Biochemist: The target is an HTH domain protein, and the binder is a 77-residue minibinder.

Target sequence: MSTRQLPTGVESPRGKLVYLYLSTNESATLDELHGELDVPRITLYSVLKTLRSRGVVEQDGDSYVATRPL

Starting binder: SEEEEEEFEAISAEELEEFAKANPKLGKIAKIVVKSAVKKGKVKEVKEAFKKARKKMRKKGPKKALSDLALMLLSLL

Every structure and outcome we discuss is a computed prediction, plausible but untested by experiment.

The first variant of the binder has tyrosine in place of Lys25, arginine in place of Leu26, and glycine in place of both Ala70 and Leu74. How does it fare?

Structural biologist: It ranks far lower than the starting design, which remains our template, the best design so far. In the template, Lys25 on helix 2 lies against the target's Tyr21 and Asn25, and Leu74 on helix 4 against its Pro13, Lys16 and Leu17, while Leu26 and Ala70 only graze the target. The variant cannot be placed reliably. Two glycines may loosen helix 4 and remove nonpolar surface, but no single mutation can be blamed.

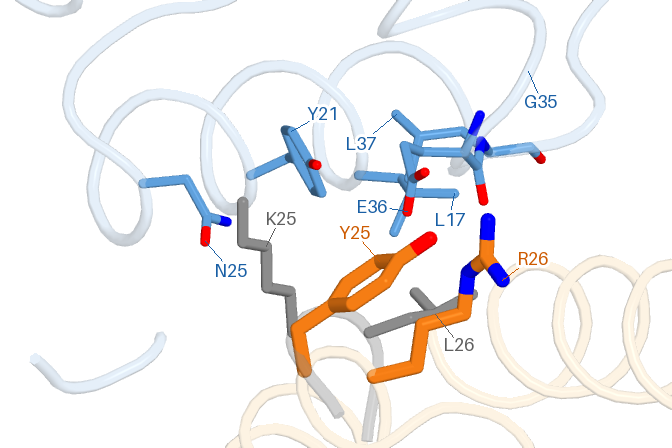
Tyrosine in place of Lys25 and arginine in place of Leu26, overlaid on the template's pose, with old side chains gray, new ones orange and target residues, including Tyr21 and Asn25, blue. In every panel, a dashed line is a polar contact in that particular model; the discussion ignores those that don't recur across predictions.

Biochemist: What about arginine in place of both Lys25 and Lys63, phenylalanine in place of Leu26 and aspartate in place of Ser67?

Structural biologist: That set is predicted to impair binding severely, and no dependable bound arrangement emerges. On the template's helix 4, Lys63 hydrogen-bonds to the backbone of target Gly35, and Ser67 brushes target Leu37 and Asp38. An aspartate there might repel Asp38, though the other mutations could matter as much.

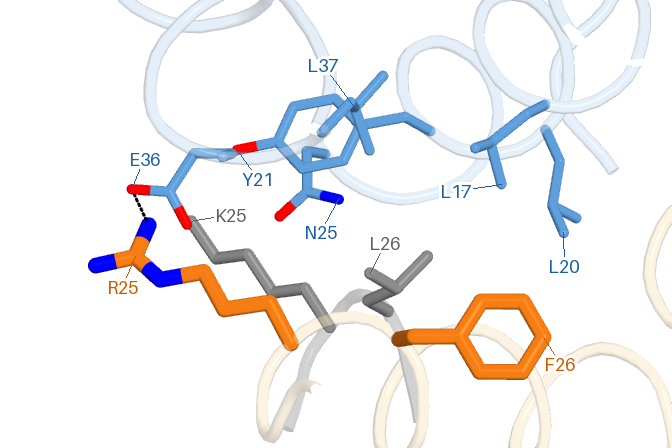
Arginine in place of Lys25 and phenylalanine in place of Leu26, with target Leu17, Tyr21, Asn25 and Glu36.

Biochemist: And leucine in place of Ser67, alone?

Structural biologist: This variant ranks far higher and becomes the template. Where serine hardly reaches the target's Leu37 and Asp38, leucine packs against both. Binder Lys63 also settles against target Glu36, while binder Asn23 loses its hydrogen bonds to that residue. Covering Leu37 with a larger nonpolar side chain probably outweighs the loss.

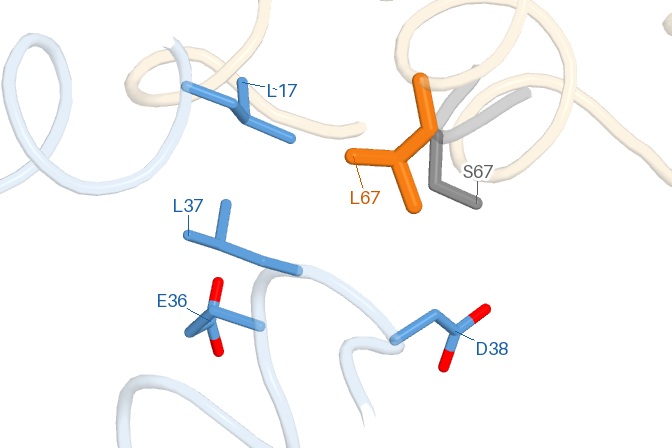
Leucine in place of Ser67, with target Leu17, Glu36, Leu37 and Asp38.

Biochemist: What does arginine in place of Lys28 do?

Structural biologist: The ranking hardly moves, so the template keeps lysine. Lys28, on helix 2, rests against target Thr24, whereas arginine hydrogen-bonds to that residue's backbone. The two contacts seem to be worth about the same.

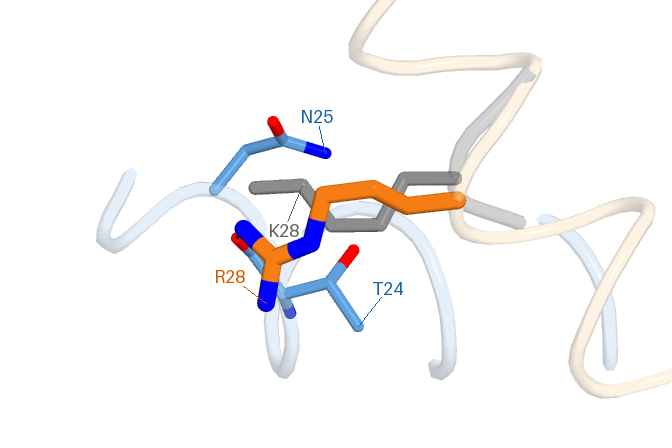
Arginine in place of Lys28, with target Thr24 and Asn25.

Biochemist: How about proline in place of Ile29?

Structural biologist: It is predicted to improve binding, and it joins Leu67 in the template. Proline sits against the target's Leu20 and Tyr21, just as isoleucine does. The differences lie nearby: binder Lys25 gains a backbone hydrogen bond to target Asn25 and a salt bridge to target Glu32, and binder Asn23 regains a hydrogen bond to target Glu36. Proline often disrupts helices, but this early in helix 2 its compact, rigid ring may help position the neighboring residues.

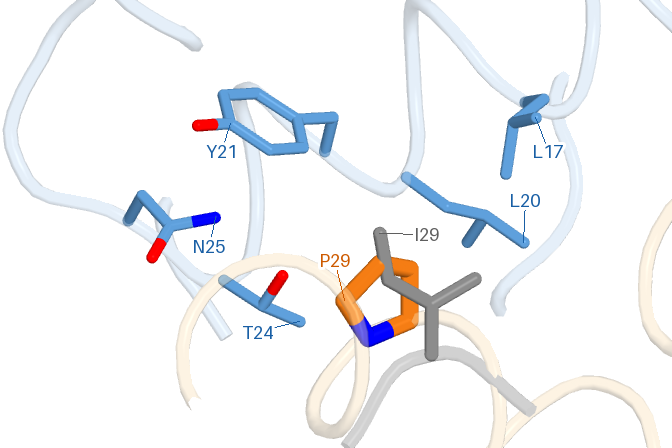
Proline in place of Ile29, with target Leu17, Leu20 and Tyr21.

Biochemist: And with leucine in place of Pro29?

Structural biologist: The design ranks lower, so proline stays. Leucine touches target Leu17 as well as Leu20 and Tyr21, and binder Lys28 gains a hydrogen bond to the backbone of target Thr24. However, binder Lys25 loses its backbone hydrogen bond and salt bridge, and binder Ile32 leaves target Gln5. This suggests that position 29 matters partly through how it seats its neighbors.

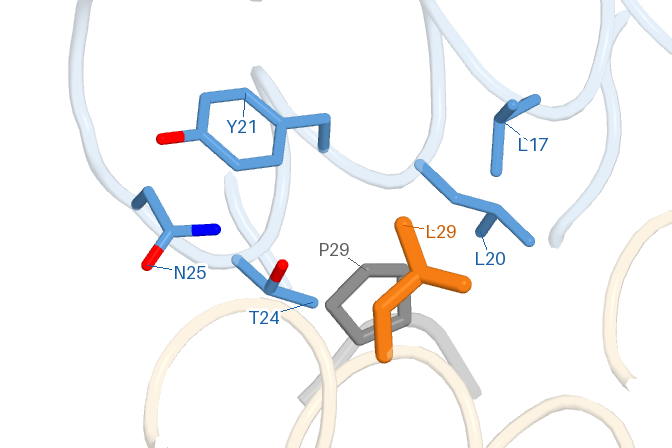
Leucine in place of Pro29, with target Leu17, Leu20 and Tyr21.

Biochemist: Take tryptophan in place of Pro29, tyrosine in place of Ile32, arginine in place of Lys64 and glutamine in place of Leu67. What happens?

Structural biologist: It ranks far below the template and has no trustworthy placement on the target. The mutations strike both contacting helices. In the template, Pro29 and Ile32 share target Leu20, Lys64 forms a salt bridge with target Asp38, and Leu67 covers target Leu37. Bulky rings may crowd the first patch and polar glutamine may suit Leu37 poorly, but these effects cannot be separated.

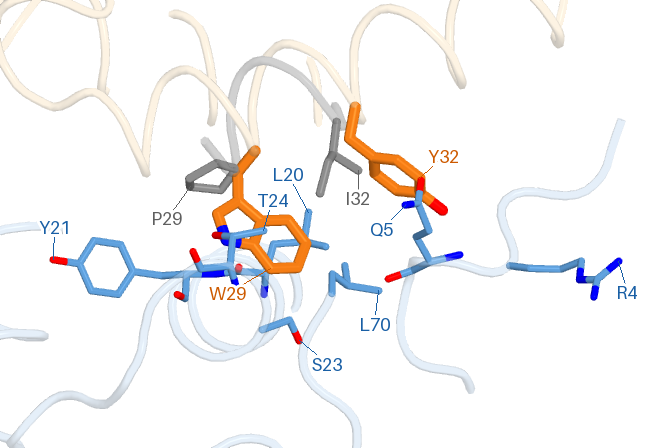
Tryptophan in place of Pro29 and tyrosine in place of Ile32, overlaid on the template's pose, with target Gln5, Leu20, Tyr21 and Thr24.

Biochemist: What about alanine in place of Ser12, isoleucine in place of Pro29, valine in place of Lys60 and serine in place of Leu67?

Structural biologist: Predicted binding is greatly impaired, and the template stands. Ser67 hydrogen-bonds to the backbone of target Leu37 but gives up leucine's packing. Ile29 touches target Leu17, Leu20 and Tyr21, yet binder Lys25 again loses its hydrogen bond and salt bridge. Binder positions 12 and 60 make no lasting contact before or after, so undoing the two earlier gains is the likeliest cause.

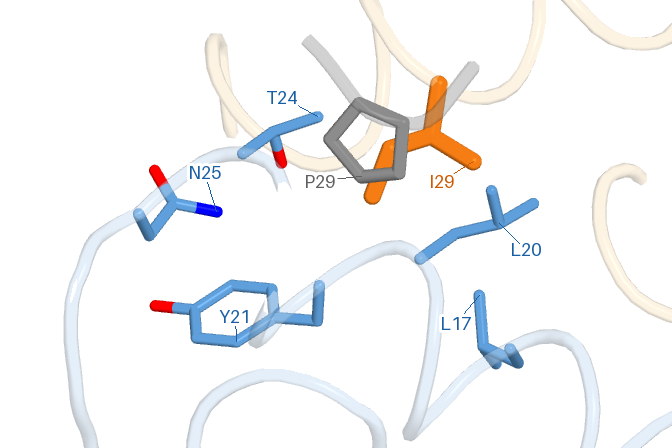
Isoleucine in place of Pro29, with target Leu17, Leu20 and Tyr21.

Biochemist: How does serine in place of Leu71 compare?

Structural biologist: It ranks lower and is dropped. Leu71, on helix 4, lies against the target's Pro13, Arg14 and Leu17, while serine holds no stable contact. The hydrogen bond from binder Asn23 to target Glu36 also goes. A small polar side chain probably leaves this largely nonpolar patch uncovered.

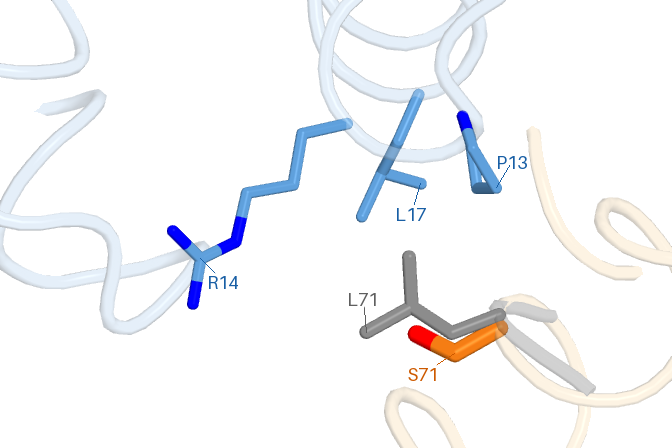
Serine in place of Leu71, with target Pro13, Arg14 and Leu17.

Biochemist: And serine in place of Lys39?

Structural biologist: Predicted binding is essentially unchanged, and the template keeps Lys39. Neither side chain at this helix 2 position engages the target consistently here. Binder Ile32 loses touch with target Leu20, apparently at little cost.

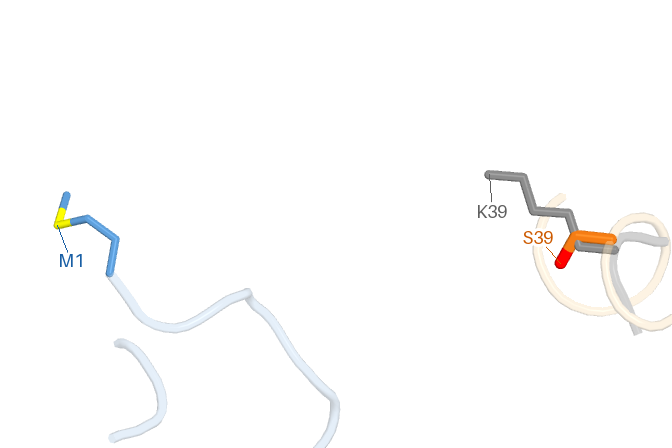
Serine in place of Lys39, with target Met1.

Biochemist: Next is asparagine in place of Lys25, histidine in place of both Lys63 and Lys64, and tyrosine in place of Leu77. Where does that land?

Structural biologist: Lower than the template, so none is kept. The binder's new asparagine preserves the packing and backbone hydrogen bond of Lys25, but not its salt bridge to target Glu32. Both histidines give up salt bridges to target Asp38, although His63 hydrogen-bonds to the backbone of target Glu36. At the binder's tail, Leu77 rests on target Leu6, whereas tyrosine merely skims target Lys16. Lost charge pairing is a plausible explanation, though no mutation is isolated.

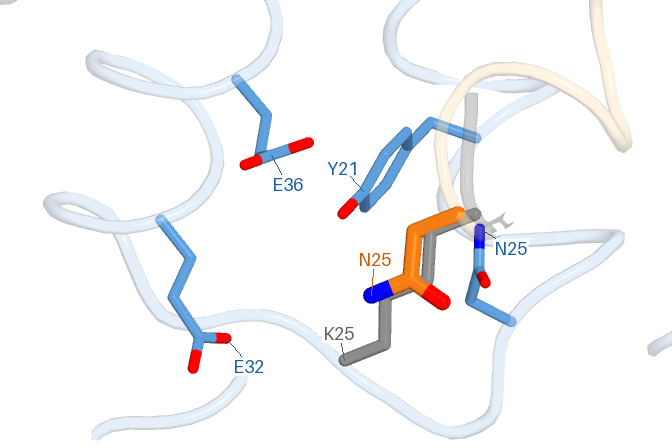
Asparagine in place of binder Lys25, with target Tyr21, Asn25, Glu32 and Glu36.

Biochemist: What of glutamate in place of both Ile11 and Lys40, methionine in place of Ser36 and glutamine in place of Glu45?

Structural biologist: Together they are predicted to improve binding, and all four enter the template. On helix 2, Ser36 scarcely reaches target Thr3, but methionine lies against target Met1, Ser2 and Leu6. Glu40 packs against and hydrogen-bonds to target Thr3, where lysine has no regular partner. Binder positions 11 and 45 stay off the interface. Binder Asn23 loses its hydrogen bond, and Ile32 its contacts with target Gln5 and Leu20. The new hold on the target's N-terminus probably outweighs that, but the credit belongs to the set.

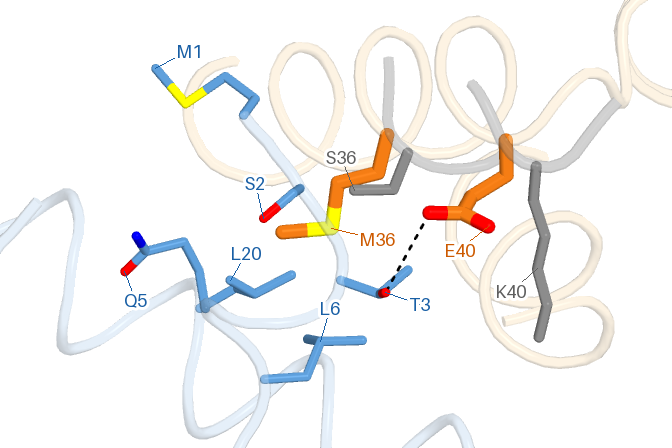
Methionine in place of Ser36 and glutamate in place of Lys40, with target Met1, Ser2, Thr3 and Leu6.

Biochemist: What happens with histidine in place of Leu74?

Structural biologist: The variant ranks far lower, so leucine remains. Histidine keeps the contacts with target Pro13, Lys16 and Leu17 and even adds Leu20, while binder Lys25 loses its salt bridge to target Glu32. The contacts alone hardly explain so large a drop. A polar ring may be costly to bury among these nonpolar groups.

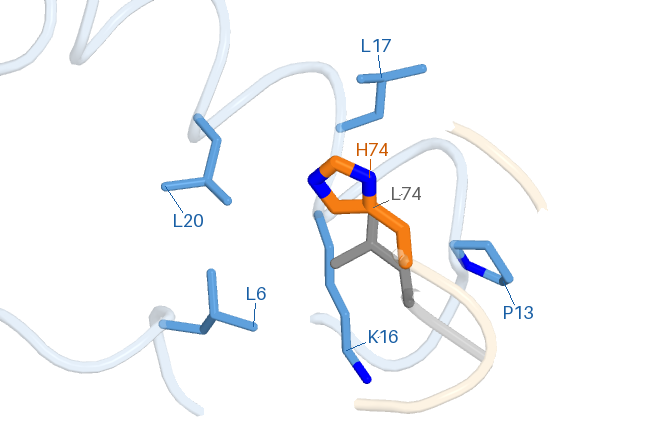
Histidine in place of Leu74, with target Pro13, Lys16, Leu17 and Leu20.

Biochemist: And arginine in place of Lys35?

Structural biologist: It ranks about level with the template and is not adopted. Lys35, on helix 2, leans on target Met1, whereas arginine only grazes target Gln5. Binder Glu40 gains a hydrogen bond to target Ser2, which may compensate.

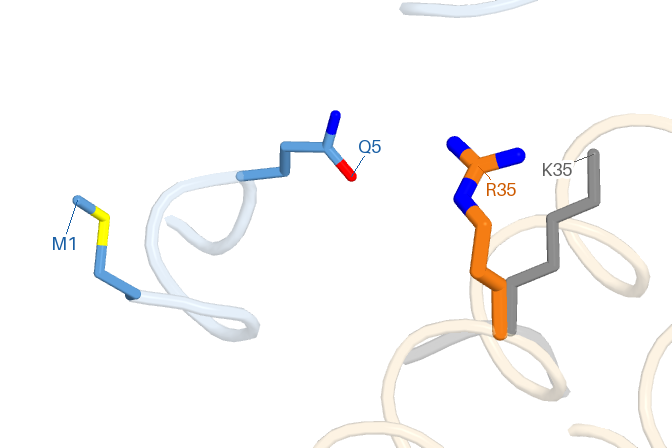
Arginine in place of Lys35, with target Met1 and Gln5.

Biochemist: How about arginine in place of Lys55?

Structural biologist: No real change in binding is predicted, and the template stays. This position is on helix 3, where neither residue has a lasting target contact, and the mutation preserves the charge.

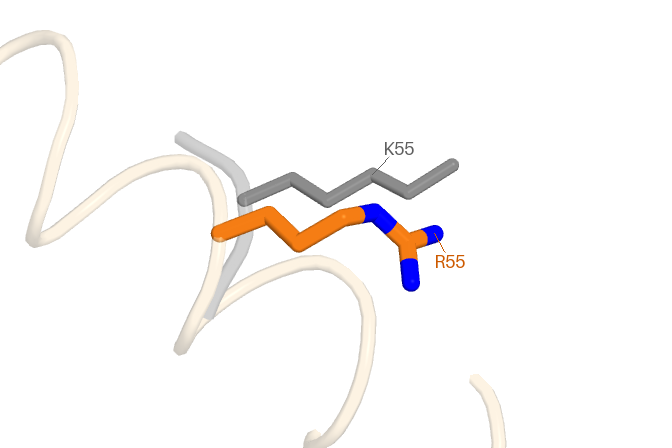
Arginine in place of Lys55, with no target residue close enough to draw.

Biochemist: Consider leucine in place of Lys64, isoleucine in place of Leu67, lysine in place of Leu74 and tyrosine in place of Ser75. What is the outcome?

Structural biologist: This is predicted to impair binding sharply, with no credible docked arrangement, so it is discarded. All four mutations fall on helix 4. Leucine cannot keep the salt bridge to target Asp38, isoleucine reshapes the side chain covering target Leu37, and tyrosine adds bulk where Ser75 just brushes target Pro13. Lysine would put a charge on a nonpolar patch beside target Lys16. That fits the histidine result, although its share of the damage is unknown.

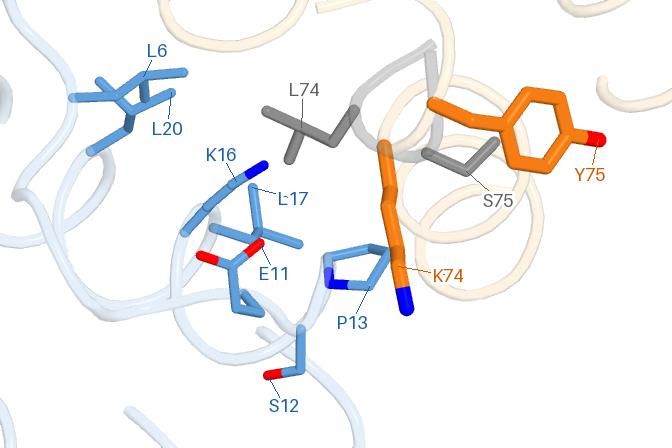
Lysine in place of Leu74 and tyrosine in place of Ser75, overlaid on the template's pose, with target Pro13, Lys16 and Leu17.

Biochemist: And tryptophan in place of Pro29, by itself?

Structural biologist: It ranks far lower, and proline is retained. In this template proline nestles against target Leu17, Leu20 and Tyr21, but tryptophan meets only Leu20. Binder Lys25 also loses its packing against target Tyr21, its backbone hydrogen bond to Asn25 and its salt bridge to Glu32. The large ring probably pushes this end of helix 2 away from the target.

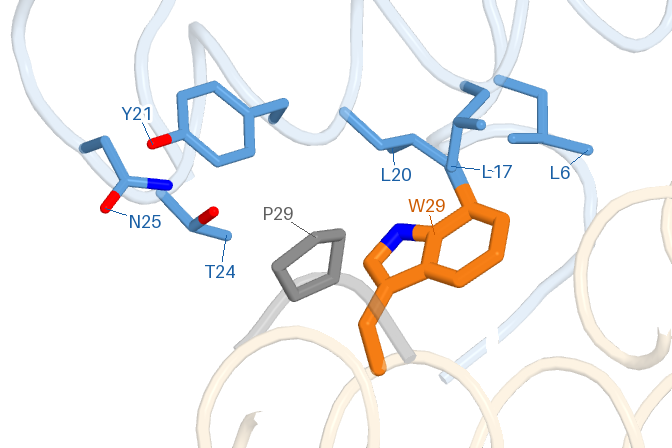
Tryptophan in place of Pro29, with target Leu17, Leu20, Tyr21 and Asn25.

Biochemist: Which design is best overall?

Structural biologist: The current template, which ranks far higher than the start and has a confidently predicted interface. It carries leucine in place of Ser67, proline in place of Ile29, glutamate in place of Ile11 and Lys40, methionine in place of Ser36 and glutamine in place of Glu45.

Final binder: SEEEEEEFEAESAEELEEFAKANPKLGKPAKIVVKMAVKEGKVKQVKEAFKKARKKMRKKGPKKALLDLALMLLSLL

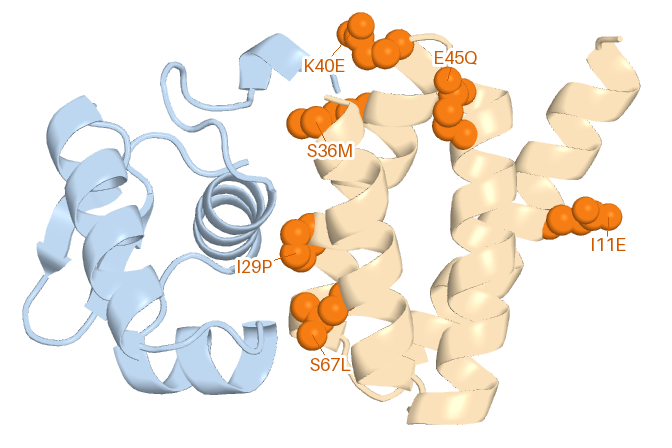
The whole final complex, with the target pale blue, the binder pale orange and side chains that differ from the start as orange spheres.

Biochemist: So what does this target want from a binder?

Structural biologist: The predictions favor a nonpolar stripe on helix 4, with Leu67 against target Leu37, and Leu71 and Leu74 around target Pro13 and Leu17. On helix 2 they favor compact proline at position 29, against target Leu20 and Tyr21. Lysines at binder positions 25 and 64 pair with target Glu32 and Asp38, while a long nonpolar side chain at 36 and a hydrogen-bonding one at 40 engage the target's N-terminus, although the evidence for those four comes from combined mutations.

Binder positions 28, 35 and 55 tolerate arginine, and 39 tolerates serine in the template where it is tried, all without gain. The predictions argue against serine at 67 or 71, histidine and probably other polar residues at 74, and larger side chains at 29, especially tryptophan. They favor side chains that suit their patch in shape and polarity over ones that merely touch more of the target.